Substitutions in a nanobody against a Clostridium STAS domain-containing protein

The target is a STAS domain-containing protein from Clostridium: MFLKDGNYNEFGIEVSFNEFELYLNEISEETITLDIHGIVQTQVTFEQFCWYINEYKHSNKRTLVLEDLTESICSVFIDMKDIKHIIKGVHFYEDSYILILKHNIMYRLIVEY

The starting nanobody, numbered sequentially along its chain, is: DVQLVESGGGLVQPGGSLRLSCAASESISGILFMAWYRQGPGEQRELVAVIIDERFPFYADSVKGRFTISRDNAKNMVYLLMSNLRPEDTAVYYCNRDRNGPWGQGTQVTVSS

A model of the two together, with the target as the first chain:
């Protein structure tokens, strides 16, 4: 059976941030490519991936930070309130997670293994 | 409920190009995935390409590098640009949001010398 519940089994599975967090832990220190699509399209590679959440108590703002553990100063900051969907890819998207954000911004996180 | 009308097919020589169009009767802006499928003579319908919103296209291995899926949500249109066509690309082509939806009539693509 190819599809059962809408887009679930063919293209991807929408997951919670908690499930995504488990994945981020699993891929820590791996080589990660982040495809960023917004007003411009670009790609960032983290040779030794790490991540964390900054919490700003006074504003209730939570920011997901994606960065490299090496000597790189390149970091990607994502306001967590802007995340609309987190998709675990299947089939065509099988090696990746896709974040759909407000304002037509999309991130594709790819493990290089 | 969504009616889908495929067009742009035809007879073309190997190495040729065609651009398929899919017109939806309702807004597709809220539909995360749109895809092209094809069905050759005596074969089951197979996935060819899929796109998330207007951003992330993905392709079956057999068409990667030759086909380009795109989507214009404002016009309720999905497109498939086919280049370097081969006889094995001969099929009726269909667009849909997933394999379970109601199908249109499709558009016949025939690649023959």
């Amino acid at each position: 059976m190819f599809l059962k519940d809408g887009n679930y089994n063919e293209f991807g599975i929408e997951v919670s941030f908690n499930e995504f967090e488990l994945y981020l832990n699993e891929i820590s220190e791996e080589t990660i490519t982040l495809d960023i699509h917004g007003i411009v399209q670009t790609q960032v590679t983290f040779e030794q991936f790490c991540w964390y959440i900054n919490e700003y108590k006074h504003s209730n703002k939570r920011t997901l930070v994606l960065e490299d553990l090496t000597e790189s100063i390149c970091s990607v900051f994502i306001d967590m309130k802007d995340i609309k969907h987190i998709i675990k890819g299947v089939h065509f998207y099988e090696d990746s997670y896709i974040l759909i954000l407000k304002h037509n911004i999309m991130y594709r996180l790819i493990v290089e293994y | 409920d969504v009616q889908l009308v495929e067009s742009g097919g035809g007879l073309v020589q190997p190495g040729g190009s065609l651009r398929l169009s899919c017109a939806a009767s309702e807004s597709i802006s809220g539909i995360l995935f749109m895809a092209w499928y094809r069905q050759g003579p005596g074969e089951q319908r197979e996935l060819v390409a899929v796109i998330i919103d207007e951003r992330f296209p993905f392709y079956a291995d057999s068409v990667k590098g030759r086909f380009t899926i795109s989507r214009d949500n404002a016009k309720n249109m999905v497109y498939l640009l086919m280049s370097n066509l081969r006889p094995e690309d001969t099929a009726v082509y269909y667009c849909n949001r997933d394999r379970n939806g109601p199908w249109g009539q499709g558009t016949q693509v025939t690649v023959s010398s």

All structures and binding changes are computed predictions for each variant's interface, not measurements.

The first variant carries F33N in the binder's CDR1, where F33 rests against target F11, I87 and Y93. Computed binding goes down, and the starting design remains the template. The variant cannot be placed reliably, probably because a small polar amide covers this hydrophobic patch poorly.

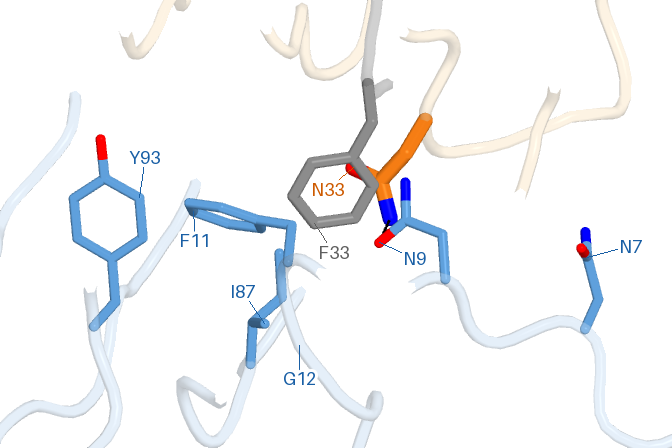
F33N is shown with the old side chain in gray, the new one in orange and target residues, including F11, I87 and Y93, in blue. These views use one predicted model apiece and draw its polar contacts as dashes; some don't hold up in repeat predictions, and the text doesn't count them.

L32W+R99F changes a CDR1 leucine that touches target I87 and a CDR3 arginine whose backbone hydrogen-bonds to target E10. The pair is expected to hurt. No dependable complex emerges. Crowding by tryptophan or loss of positive charge near the glutamate could be responsible, but the two cannot be separated.

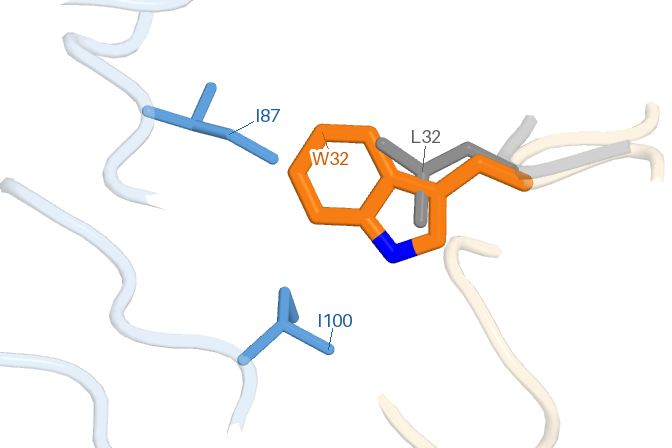
L32W is overlaid on the template's pose beside target I87 and I100.

R55I replaces a CDR2 arginine that only grazes target H37, G38 and N104. Computed binding is essentially unchanged, and the template is kept. I55 meets target N104 and the binder shifts. Gains, such as binder L32 reaching target H85, appear to offset losses, such as the hydrogen bond from binder Y37 to target E10.

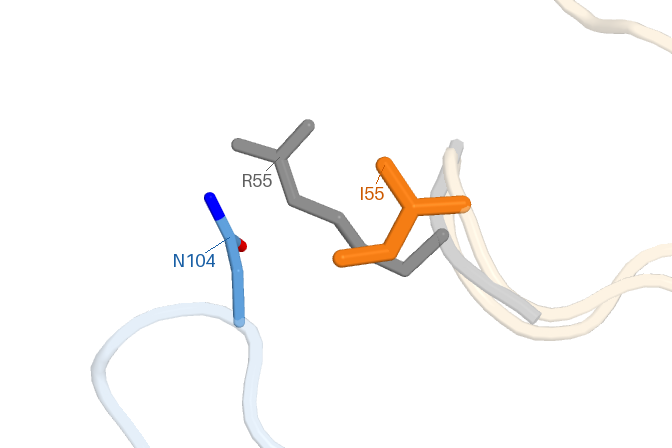
R55I is shown near target N104, with the template overlaid on the new pose.

Y59E alters a CDR2 tyrosine with no consistent target contact. Computed binding goes up, and this variant becomes the template. E59 only brushes target F92, but binder F33 gains target L3 and G12, and the backbone of binder V50 hydrogen-bonds to target Y93. The benefit may therefore be indirect, arising from how the binder settles.

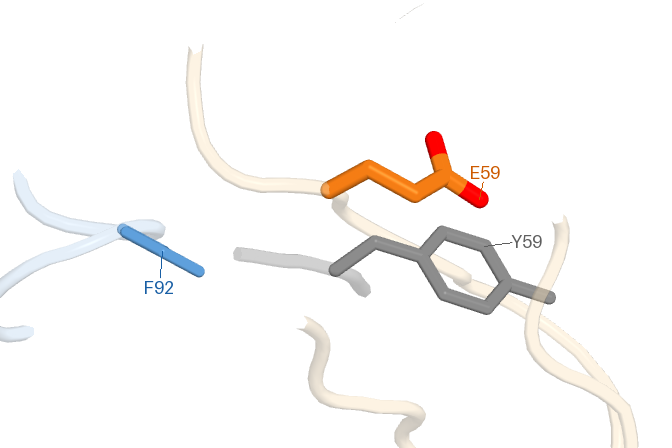
Y59E is shown beside target F92.

I52F enlarges a CDR2 residue that lies against target Y93 and I98. Computed binding goes down sharply. The binding mode becomes uncertain, possibly because the ring lacks room among the binder side chains around it.

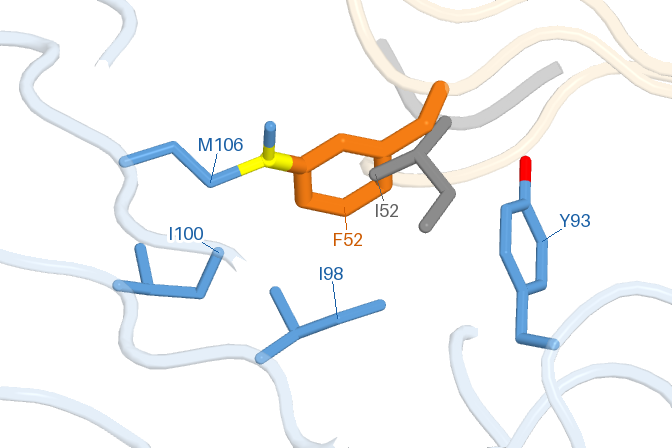
I52F is shown with target Y93, I98, I100 and M106.

I52F+F58V combines the same substitution with a smaller residue at binder position 58, where phenylalanine contacts target F92 and Y93. The combination is expected to help, and both substitutions enter the template. F52 spans target I87, Y93, I98, I100 and M106, and its backbone hydrogen-bonds to that tyrosine. V58 keeps both aromatic partners, and binder F56 gains target I98. Since I52F alone is unfavorable, the positions appear coupled, with valine perhaps making room for the new ring.

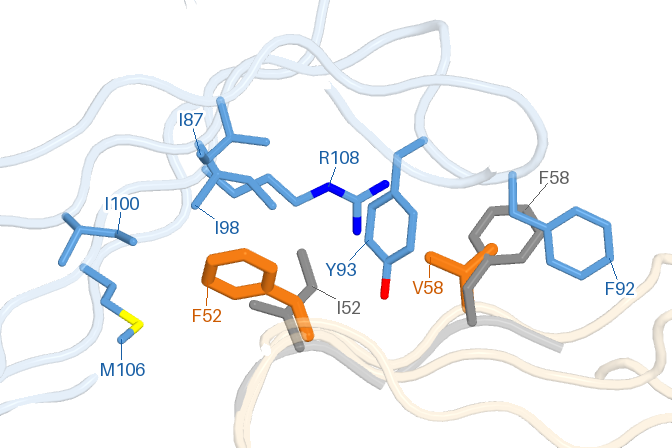
I52F+F58V is shown with target I87, F92, Y93, I98, I100 and M106.

S29A removes a hydroxyl from a CDR1 residue that makes no lasting contact with the target. Computed binding stays about level, so serine is retained. A29 also stays clear of the target, and a new backbone hydrogen bond between binder L32 and target F2 brings no evident benefit.

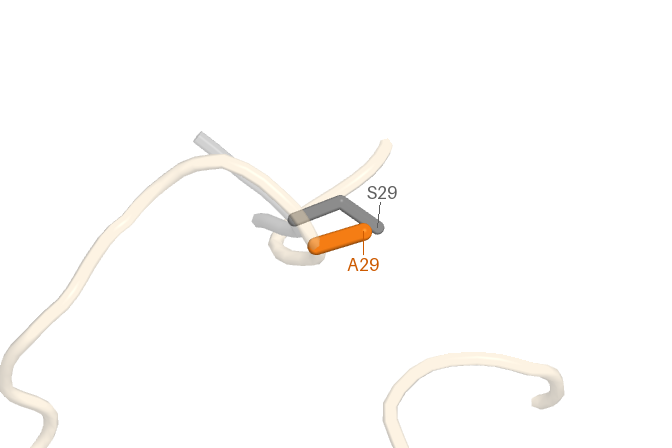
S29A is shown with no target residue close enough to draw.

V58F+R99S changes the valine beside target F92 and Y93, along with the arginine that now forms both a backbone hydrogen bond and a salt bridge with target E10. The pair is expected to hurt badly. The binder has no well-defined placement. Restoring the binder's F52 and F58 pairing is a plausible cause, although losing the arginine's charge may contribute.

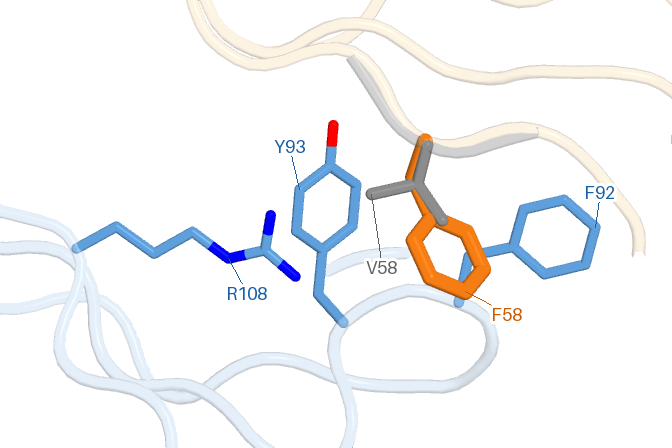
V58F is overlaid on the template's pose near target F92, Y93 and R108.

D53V+E59F removes two CDR2 carboxylates, one against target M106 and the other at the edge of target F92. Computed binding goes down. Both new residues keep those contacts, but binder R55 loses the hydrogen bonds it makes in this template to target H37 and N104. D53 may help organize the loop, though neither substitution is isolated here.

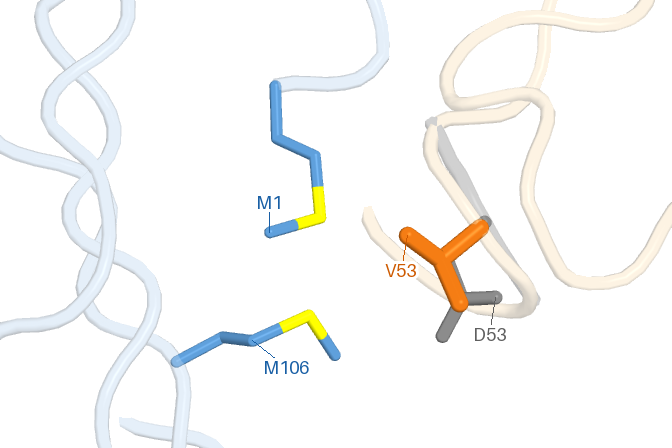
D53V is shown with target M1 and M106.

V58M lengthens the binder side chain that sits against target F92 and Y93. A large drop in computed binding follows. M58 keeps target Y93 and reaches target R108 but leaves target F92, while binder F56 loses target Y107. This suggests that position 58 needs to be compact when position 52 is phenylalanine.

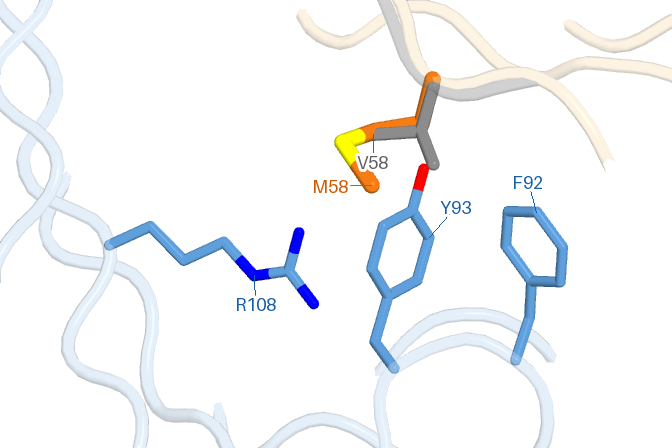
V58M is shown near target F92, Y93 and R108, with the template overlaid on the new pose.

D53N neutralizes the aspartate next to target M106 with little change in shape. The substitution is expected to hurt. N53 keeps that contact and binder R97 gains a hydrogen bond to the backbone of target K4, but binder R55 again loses its bonds to target H37 and N104. The negative charge may steady the loop and its nearby arginine.

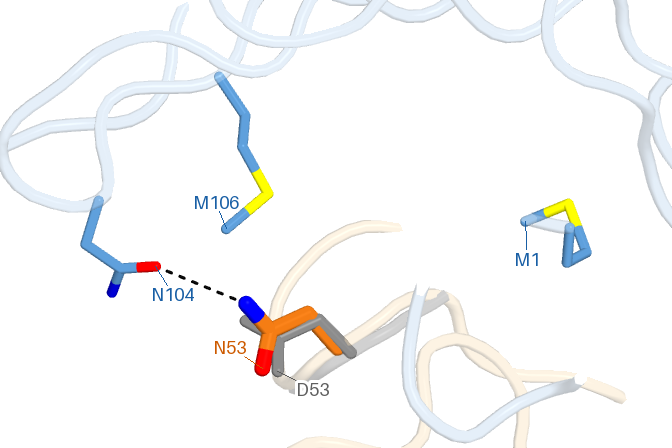
D53N is shown with target M1, N104 and M106.

R55V replaces that arginine, which touches target H37 and M106 and hydrogen-bonds to target N104 and the backbone of target H37. Computed binding goes up, and the variant becomes the template. V55 simply rests on target H37, so the hydrogen bonds appear dispensable. The contacts do not explain the gain, although a compact nonpolar residue may sit more easily here than a flexible charged one.

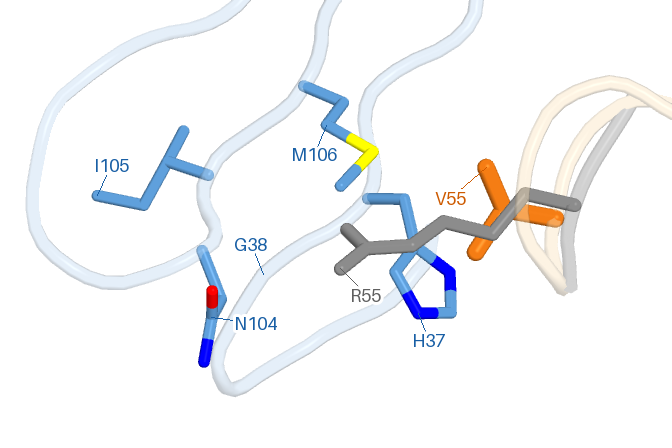
R55V is shown with target H37, N104 and M106.

R97Y+R99K changes two CDR3 arginines. The backbone of R97 hydrogen-bonds to target N9, while R99 holds target E10 through its backbone and its charge. Computed binding goes down steeply. Y97 only skims target N7 and Y8, K99 keeps the salt bridge without the backbone bond, and binder D98 loses its salt bridge to target K4. Together the substitutions seem to disturb the loop's polar network.

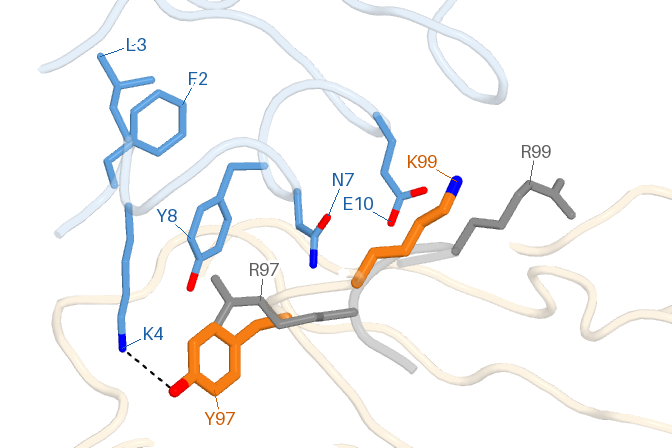
R97Y+R99K is shown with target K4, N7, Y8 and E10.

L32M+F56L alters a leucine touching target M1, L3 and I87 and a phenylalanine lying among target D35, H37, I98, M106, Y107 and R108. This variant is expected to hurt greatly. M32 contacts target F2 and I87, L56 no longer reaches target D35 or Y107, and binder G30 loses its backbone hydrogen bond with target F2. Reduced coverage at position 56 and a disturbed CDR1 may both matter.

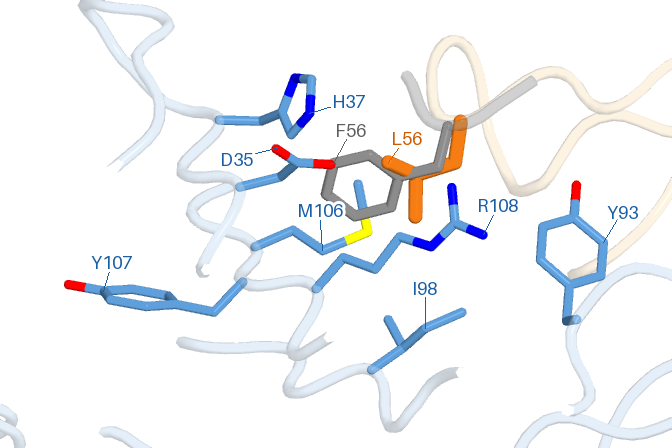
F56L is shown with target D35, H37, I98, M106, Y107 and R108.

V55N puts a polar amide in place of the CDR2 valine resting on target H37. Computed binding goes down by a wide margin. No reliable pose is found, so contacts cannot explain the result. The two side chains are similar in size, which suggests that valine's nonpolar surface or its effect on the loop's shape is what matters.

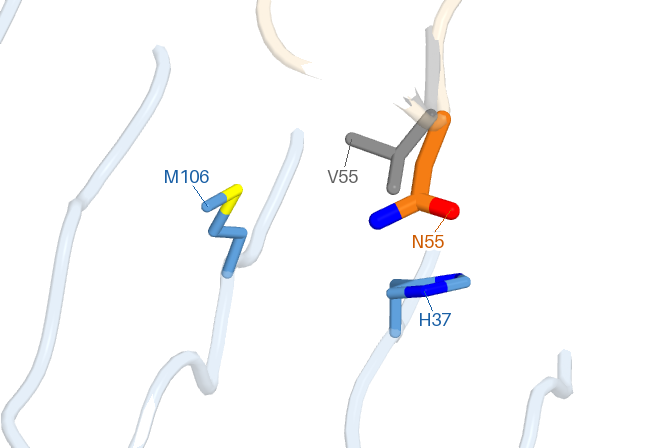
V55N is overlaid on the template's pose near target H37 and M106.

F52Y+R99S adds a hydroxyl to the ring against target Y93, I98, I100 and M106, and shortens the arginine paired with target E10. Computed binding goes down. Y52 keeps its backbone bond to target Y93 but loses the packing there, and S99 trades the salt bridge for a hydrogen bond. Binder G30 also loses its bond with target F2. Either a hydroxyl in nonpolar surroundings or the missing charge could account for the decline.

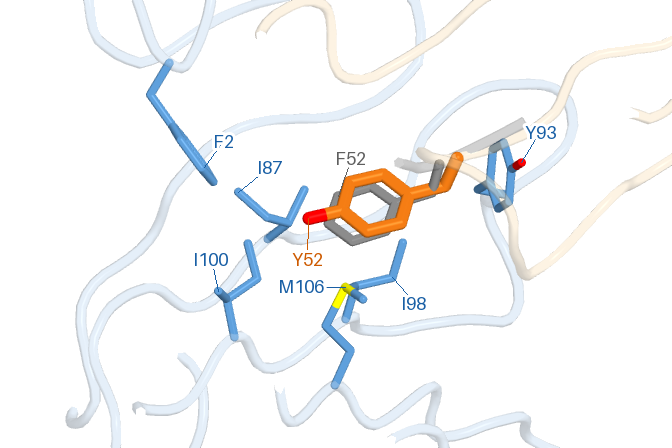
F52Y is shown with target I87, Y93, I98, I100 and M106.

F56R places a positive charge where the CDR2 ring contacts target D35, H37, I98, M106, Y107 and R108. The substitution is expected to hurt severely. The binder's position becomes uncertain. Although arginine could in principle pair with target D35, it probably suits the nonpolar neighbors poorly and may be repelled by target R108.

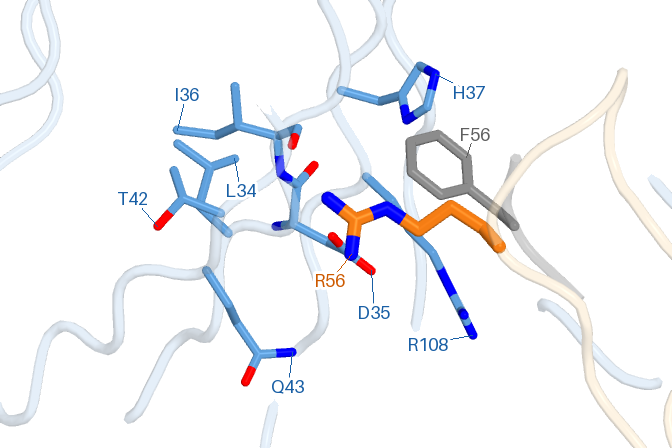
F56R is overlaid on the template's pose near target D35, H37 and R108.

L32G+F33Y removes the CDR1 side chain touching target M1, L3 and I87, and adds a hydroxyl to the adjacent ring, which lies among target L3, N9, F11, G12, I87 and Y93. Computed binding goes down sharply. The complex is too poorly defined to show new contacts. Lost packing and added flexibility from glycine, or a crowded hydroxyl, are plausible causes that this variant cannot distinguish.

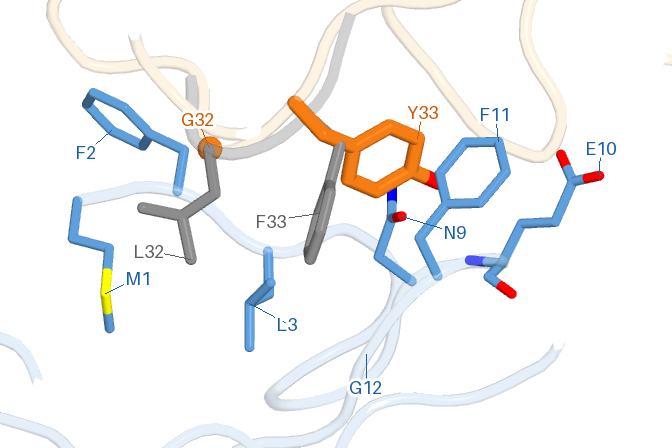
L32G+F33Y is overlaid on the template's pose near target M1, L3, N9, F11 and G12.

S29A returns on the current template, where the serine still has no consistent target contact. Computed binding holds steady, and the template is kept. Alanine makes no lasting contact either, as expected for a position outside the interface.

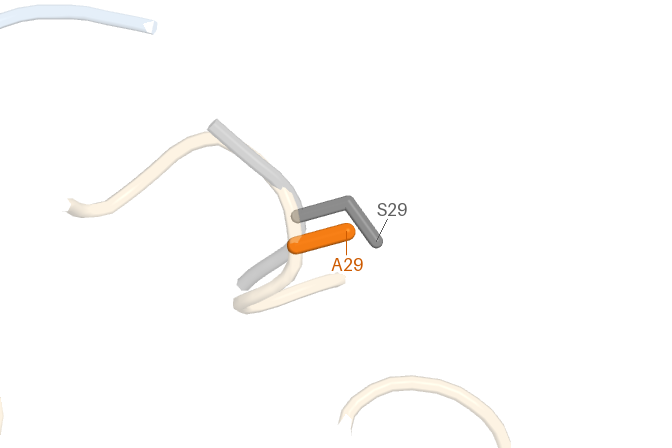
S29A is shown on the current template, with no target residue near enough to draw.

The best design carries I52F+R55V+F58V+Y59E. Its computed binding is far above that of the starting nanobody, and its interface is predicted with confidence. Its sequence is: DVQLVESGGGLVQPGGSLRLSCAASESISGILFMAWYRQGPGEQRELVAVIFDEVFPVEADSVKGRFTISRDNAKNMVYLLMSNLRPEDTAVYYCNRDRNGPWGQGTQVTVSS

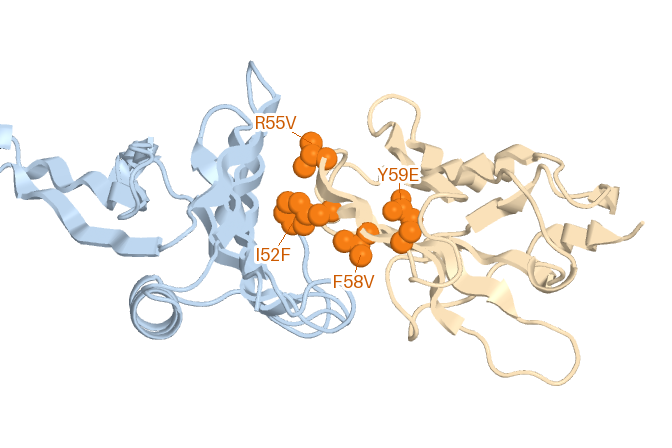
The final complex is shown with the target in pale blue, the binder in pale orange and the side chains of I52F+R55V+F58V+Y59E as orange spheres.

The predictions favor a binder that covers this target's nonpolar surface with three phenylalanines: F33 against target F11, I87 and Y93, F52 against target Y93, I98, I100 and M106, and F56 among target H37, I98, M106 and R108. Binder L32, A35, L47 and V50 extend that packing. Phenylalanine at 52 is favored only alongside a compact residue at 58, here valine on target F92 and Y93, and valine also suits position 55 beside target H37. Around this core, the predictions favor acidic residues at binder positions 53 and 59, probably for indirect reasons, and a CDR3 that keeps R97, D98 and R99 bonded to target N9, K4 and E10, respectively. They disfavor asparagine at 33 or 55, arginine at 56, loss of the charge at 53, and a long or bulky side chain at 58 next to F52. Tyrosine at 33 or 52 and replacements at 32, 97 or 99 also warrant caution, although these appear only in paired substitutions.